The site on peptidyl-tRNA hydrolase poses a mixed chemical problem: nonpolar side chains on its helices lie beside an acidic loop with exposed backbone. A binder has to cover the greasy surface while satisfying the polar groups it takes away from water.

Target sequence: MQIALRVEKSDPPSDIDACEAAARACVGLIVEAERRAVAPLAESDEAVVDTSWLEAVDAWRGIAIRKIVRRARGKRWDDAQTVPGFTCTQGRAEARAFVPAPVKPLPPELAKMQVEGTALPEGESTTENAMVTVRISPLVEMTSGKTAAQCAHAAQRAWEAMTPDERSRWANDGHRVRVVRDTEAAWAADAGRVSIIDAGFTELEGQHETTRANW

Starting minibinder: SALAEFGAGDPDEPISDEQADAVIEELARKYVPPDEPRLRARFLRVMRRQRKNIIKLAEFWRKRPNGAVELEFAGHLVLQDLAERLRREEQ

The 91-residue binder faces the site with helices 3 and 4. All structures here are predictions, and every outcome is computed from their interfaces rather than measured. Each variant is made from the best design so far, called the parent, and compared with it.

## Positions 54 and 76

What happens with I54R in helix 3 and H76G in helix 4?

The variant ranks worse and has no reliable pose. In the parent, I54 rests against target L41, while H76 only grazes target S168. Arginine may bury a charge, and glycine may loosen its helix, but their effects cannot be separated.

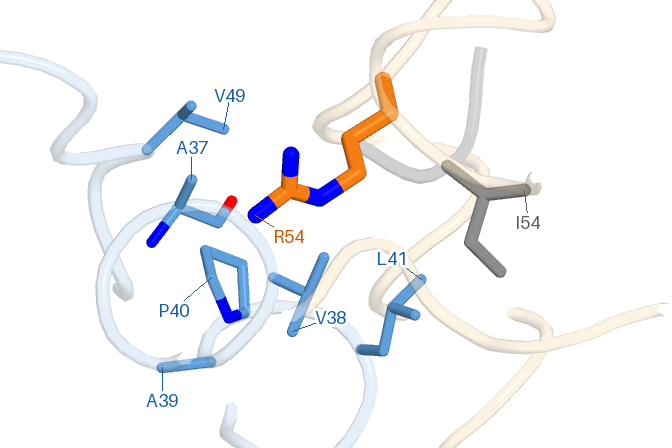
I54R, with the old side chain gray, the new one orange, and target residues including V38, P40 and L41 blue. Throughout, dashed lines are the polar contacts of just the one model drawn; only those that persist from model to model count as bonds in the text.

## Positions 49 and 74

How does R49L fare together with A74R?

It ranks worse, with no dependable placement. Leucine cannot keep the salt bridge from binder R49 to target D45, and arginine may be too large where binder A74 meets target E34 and V38. Either could be responsible.

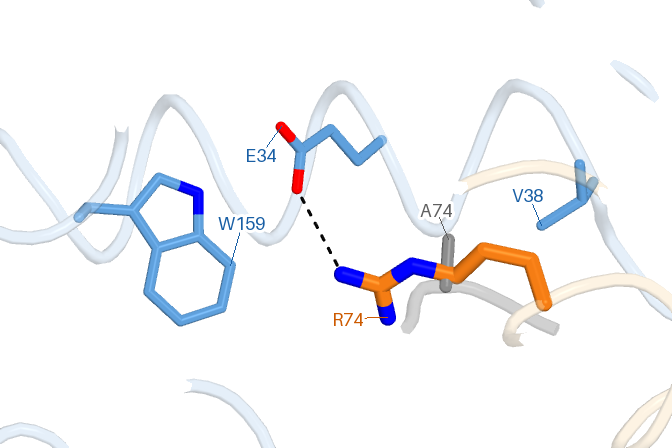
A74R beside target E34, V38 and W159.

## Position 73

What does F73D do in helix 4?

This substitution ranks worse. The parent's ring lies against target W159, R167, S168 and A171, whereas the variant cannot be placed with confidence. A short, charged aspartate probably cannot replace that broad nonpolar contact, even with an arginine nearby.

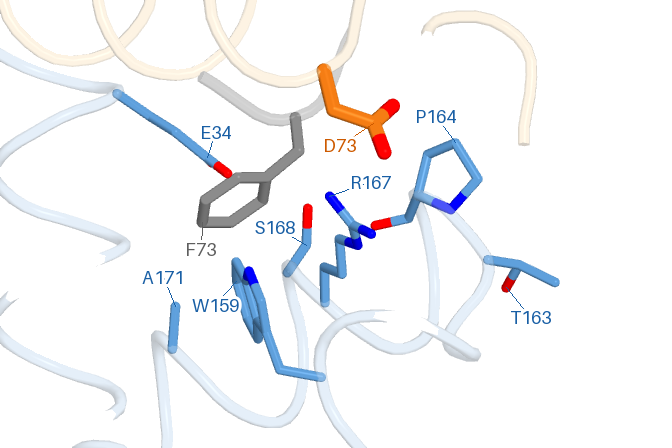
F73D among target W159, P164, R167, S168 and A171.

## Position 69

Where does V69W, early in helix 4, leave the design?

The design ranks worse, and its pose is uncertain. Binder V69 touches target P164 in the parent, and a large, rigid indole may fit poorly in that space.

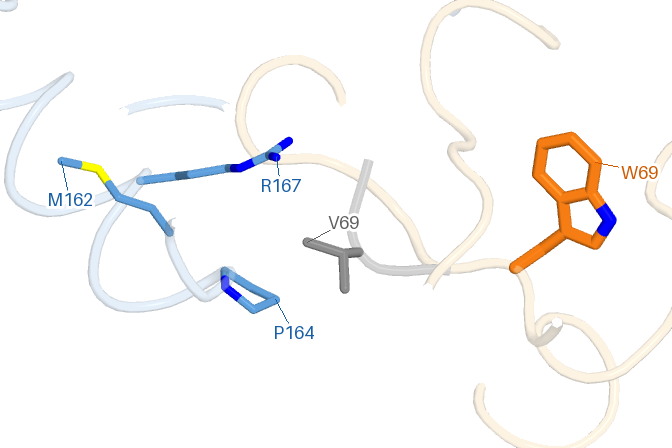
V69W near target M162, P164 and R167.

## Positions 60 and 70

What follows from combining F60R and E70L?

The pair ranks worse, leaving no trustworthy pose. E70L removes a negative charge close to target E34, but F60R gives up a ring that covers target T51 and L54. Lost packing may outweigh any relief from repulsion, though neither substitution is tested alone.

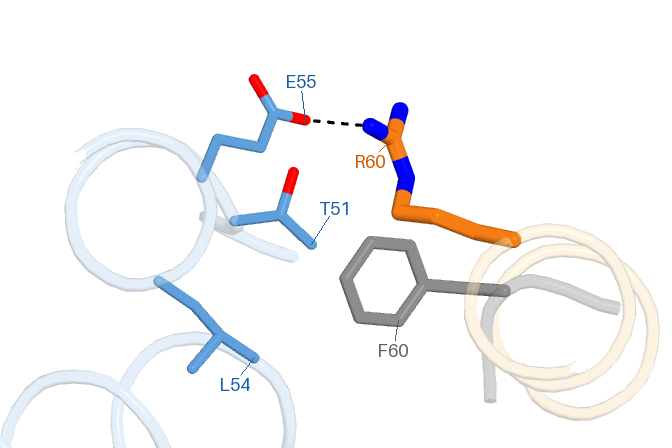
F60R next to target T51, L54 and E55.

## Positions 50 and 77

How do Q50L and L77F affect the design?

Together they rank worse, and the binder finds no clear placement. Parent Q50 contacts target P40 and L41 and hydrogen-bonds to the backbone of target E43 and S44, which a leucine side chain cannot do. Binder L77 only brushes target V31 and A171, but a ring there may also contribute.

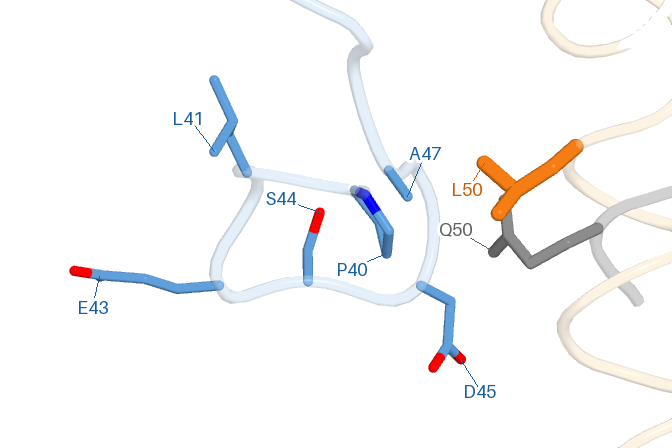
Q50L by target P40, L41, E43 and S44.

## Positions 66 and 73

What comes of N66S, in a binder loop, with F73Y?

The result ranks worse and lacks a reliable pose. Binder N66 has only marginal contact with target E160 and R167. Tyrosine's hydroxyl may be awkward where F73 meets target W159 and A171, although an altered loop is also possible.

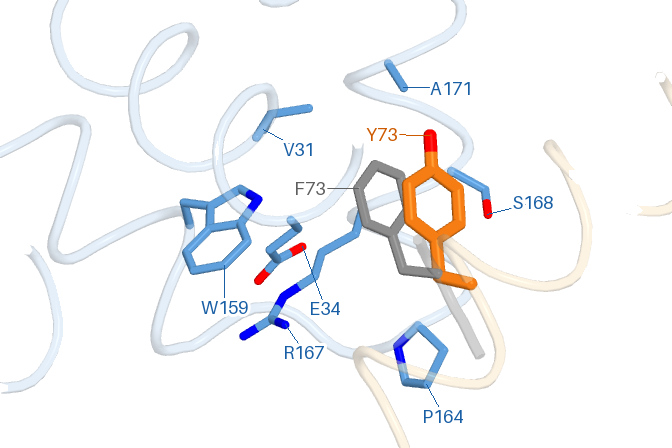
F73Y amid target E34, W159, R167 and A171.

## Positions 50 and 78

How does Q50N perform alongside V78Y?

This variant ranks worse, with its placement unresolved. Binder V78 nestles among target V38, L41 and A42, where tyrosine may be too bulky. Asparagine also shortens the reach toward the target loop, so the cause is ambiguous.

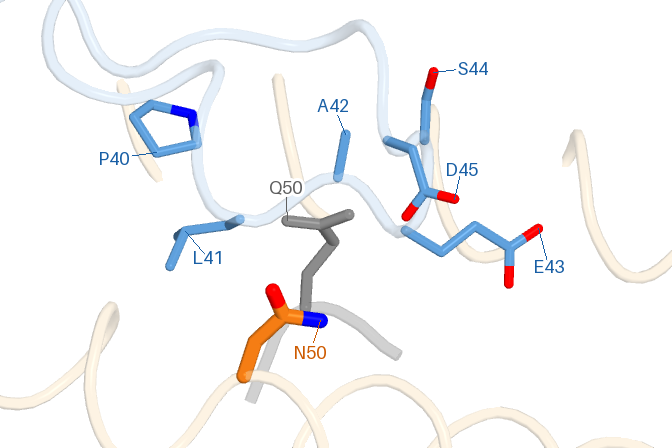
Q50N alongside target P40, L41, E43 and S44.

## Position 78

What is the effect of V78D?

Aspartate ranks worse and yields no convincing pose. It is close to valine in size, so the likely cost is a charge pressed against nonpolar target V38, L41 and A42. The starting design is still the parent.

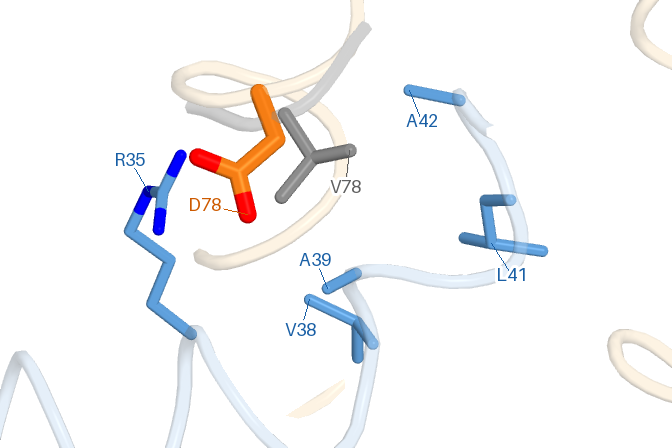
V78D facing target V38, L41 and A42.

## Position 47

What does M47Q do in helix 3?

It ranks far better and becomes the parent. Binder M47 only grazes target L41, and Q47 makes no steady target contact, so direct contacts do not explain the gain.

Nearby, binder Q50 and N53 leave target P40 and pick up target D45 and L41, respectively. Binder R64 adds packing against target D58, while binder L57 loses target V38. The helix may be settling differently.

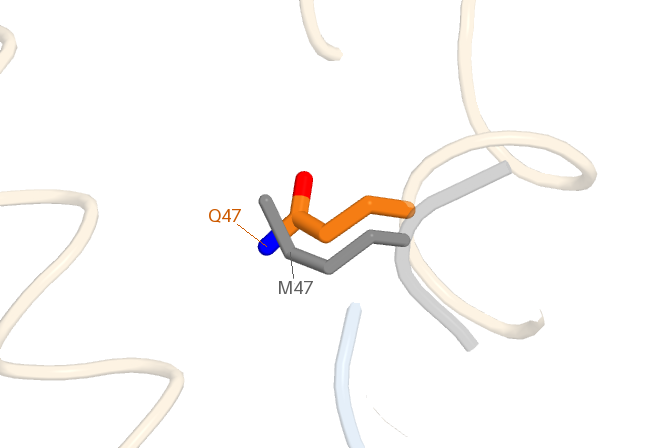
M47Q, with no target residue close enough to be drawn.

## Positions 6 and 50

How does F6L, in helix 1, fare with Q50N?

The combination ranks better, and both substitutions are carried forward. Binder Q50 touches target L41 and D45 and bonds to the backbone of S44. N50 instead rests on target P40 and hydrogen-bonds to the backbone of P40, E43 and A47, so the shorter amide appears to suit the loop.

Binder Q47 also gains a backbone hydrogen bond to target L41. Position 6 has no steady target contact before or after, yet its contribution cannot be excluded.

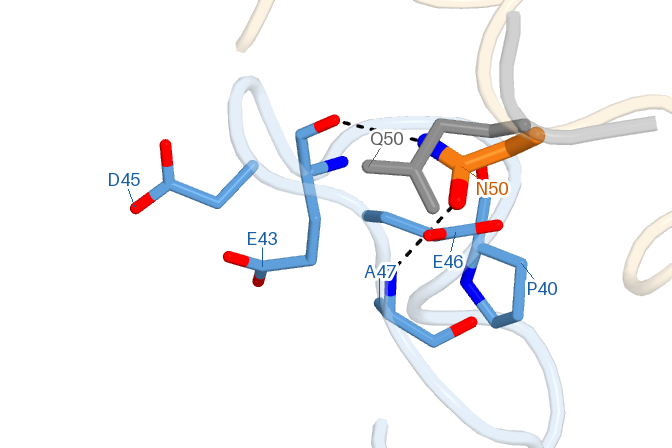
Q50N with target P40, E43 and A47.

## Position 50

What happens when N50Q restores glutamine?

The variant ranks about the same, so the parent keeps N50. Glutamine still touches target P40 but trades asparagine's hydrogen bonds for one to the backbone of target D45, against which binder R49 stops packing. Either amide seems acceptable here, which suggests that F6L had a part in the preceding gain.

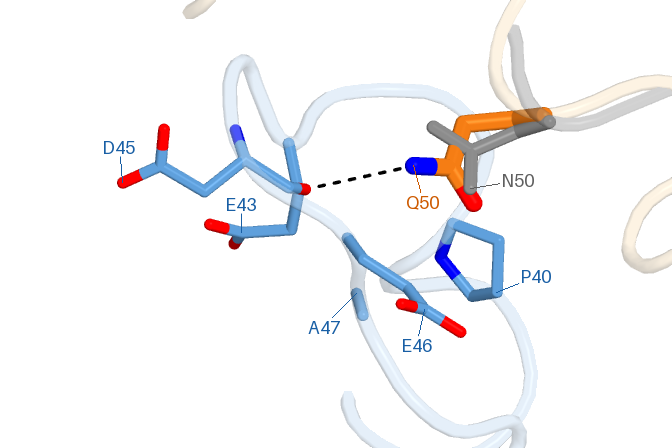
N50Q near target P40, E43, D45 and A47.

## Positions 69 and 78

Where do V69F and V78Y take the design?

It ranks far worse. Binder F69 keeps valine's contact with target P164, while Y78 retains target V38 and A42 but exchanges L41 for R35. The salt bridge from binder D81 to target R35 disappears, as does binder E72's contact with P164. Tyrosine may disrupt a patch suited to valine, but the ring at 69 could share the blame.

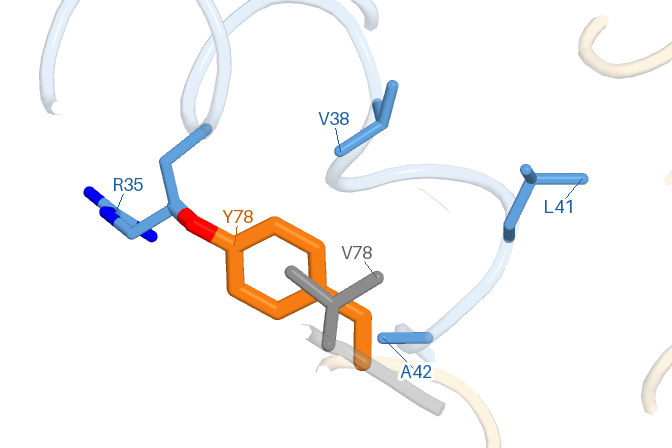
V78Y among target R35, V38, L41 and A42.

## Positions 72 and 77

What results from E72T with L77E, both in helix 4?

This pair ranks far worse and cannot be placed reliably. In the parent, E72 lies against target P164, and L77 against target R35 and A171. Threonine may lack the reach, and glutamate may be costly to bury despite the neighbouring arginine.

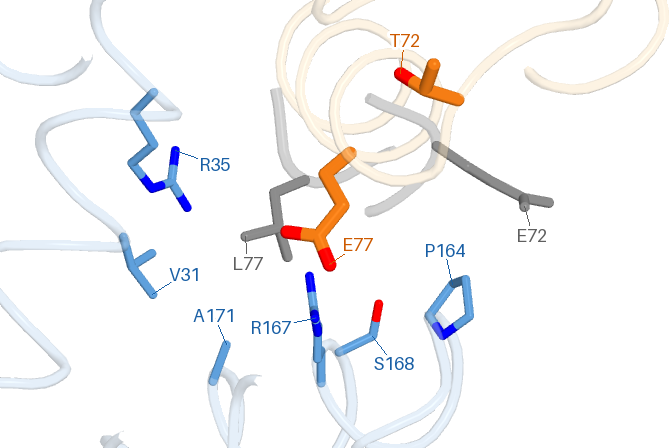
L77E and E72T with target R35, P164, S168 and A171.

## Positions 53 and 69

How do N53A and V69K compare with the parent?

They rank better, and both are kept. Binder A53 still touches target P40, though asparagine's hydrogen bond to the backbone of target A47 is gone. Binder K69 has no steady target contact, and neither it nor E72 now rests on target P164.

Meanwhile, binder K56 reaches target V49, and binder L77 gains target W159 and S168. This redistributed packing may explain the gain, which cannot be assigned to either substitution alone.

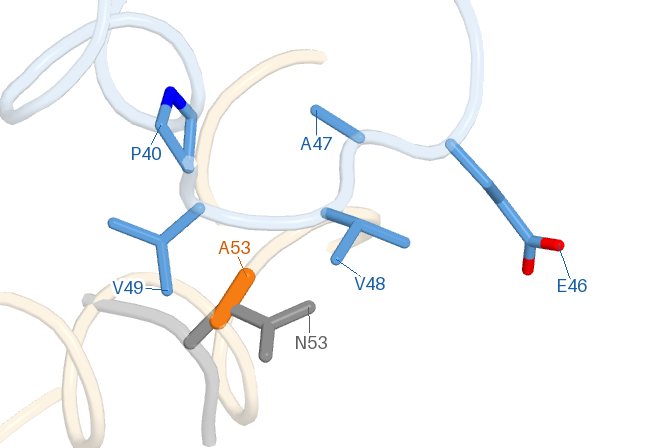
N53A beside target P40, A47 and V49.

## Positions 50 and 79

What does N50Q do when paired with L79F?

The variant ranks far worse, and its pose shifts. Binder position 50 now bonds to the backbone of target L41 and S44 instead of P40, E43 and A47. F79, like leucine, touches target L41.

Binder Q47 loses its hydrogen bond to L41, and binder V46 moves from target A42 and S44 to D45. New salt bridges, from binder R49 to target E46 and binder R85 to target D45, do not compensate. N50Q alone was neutral earlier, which casts suspicion on L79F, although the parent has since changed.

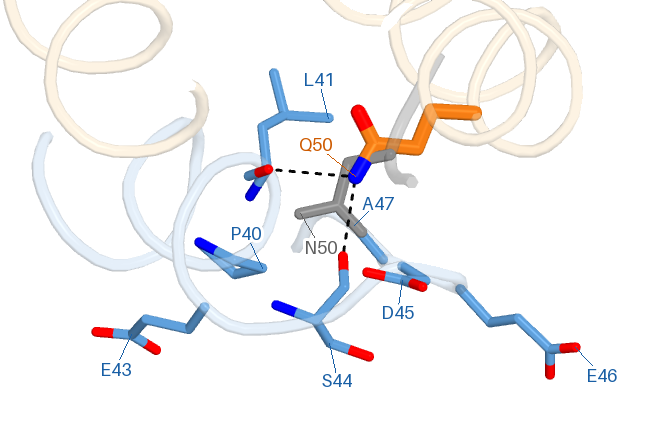
N50Q against target P40, L41, S44 and D45.

## What the target wants

The best design carries F6L, M47Q, Q50N, N53A and V69K. It ranks far better than the start, and its interface is predicted with confidence.

Final sequence: SALAELGAGDPDEPISDEQADAVIEELARKYVPPDEPRLRARFLRVQRRNRKAIIKLAEFWRKRPNGAKELEFAGHLVLQDLAERLRREEQ

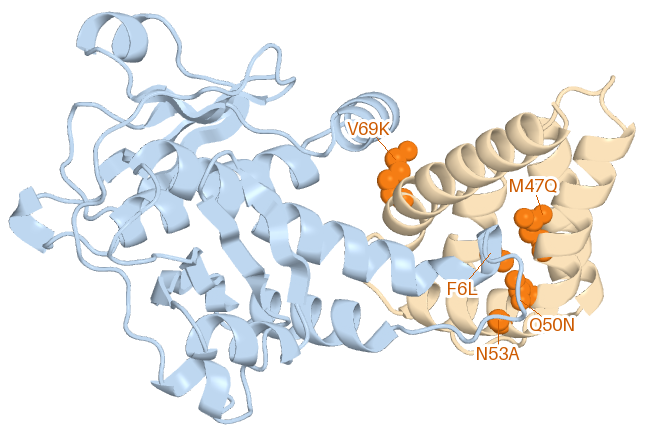
The final complex, with the target pale blue, the binder pale orange and side chains that differ from the start as orange spheres.

The predictions favor compact nonpolar side chains over target V38, P40, L41 and A42, supplied by binder A53, I54, L57, A74, V78, L79 and L82. On the flanks, binder F60 and W61 cover target L54, binder F73 meets target P164 and R167, and binder L77 meets target W159 and A171.

Along the target loop and the helix end before it, they favor amides at binder positions 47 and 50 that can hydrogen-bond to backbone. Glutamine at 47 is the clearest single gain. Binder R64 and E70 add salt bridges to target D58 and R167.

The predictions argue against aspartate at binder positions 73 and 78 and tryptophan at 69. Paired substitutions suggest, less firmly, avoiding charge at 54, 60, 74 and 77 and aromatic bulk at 78 and 79.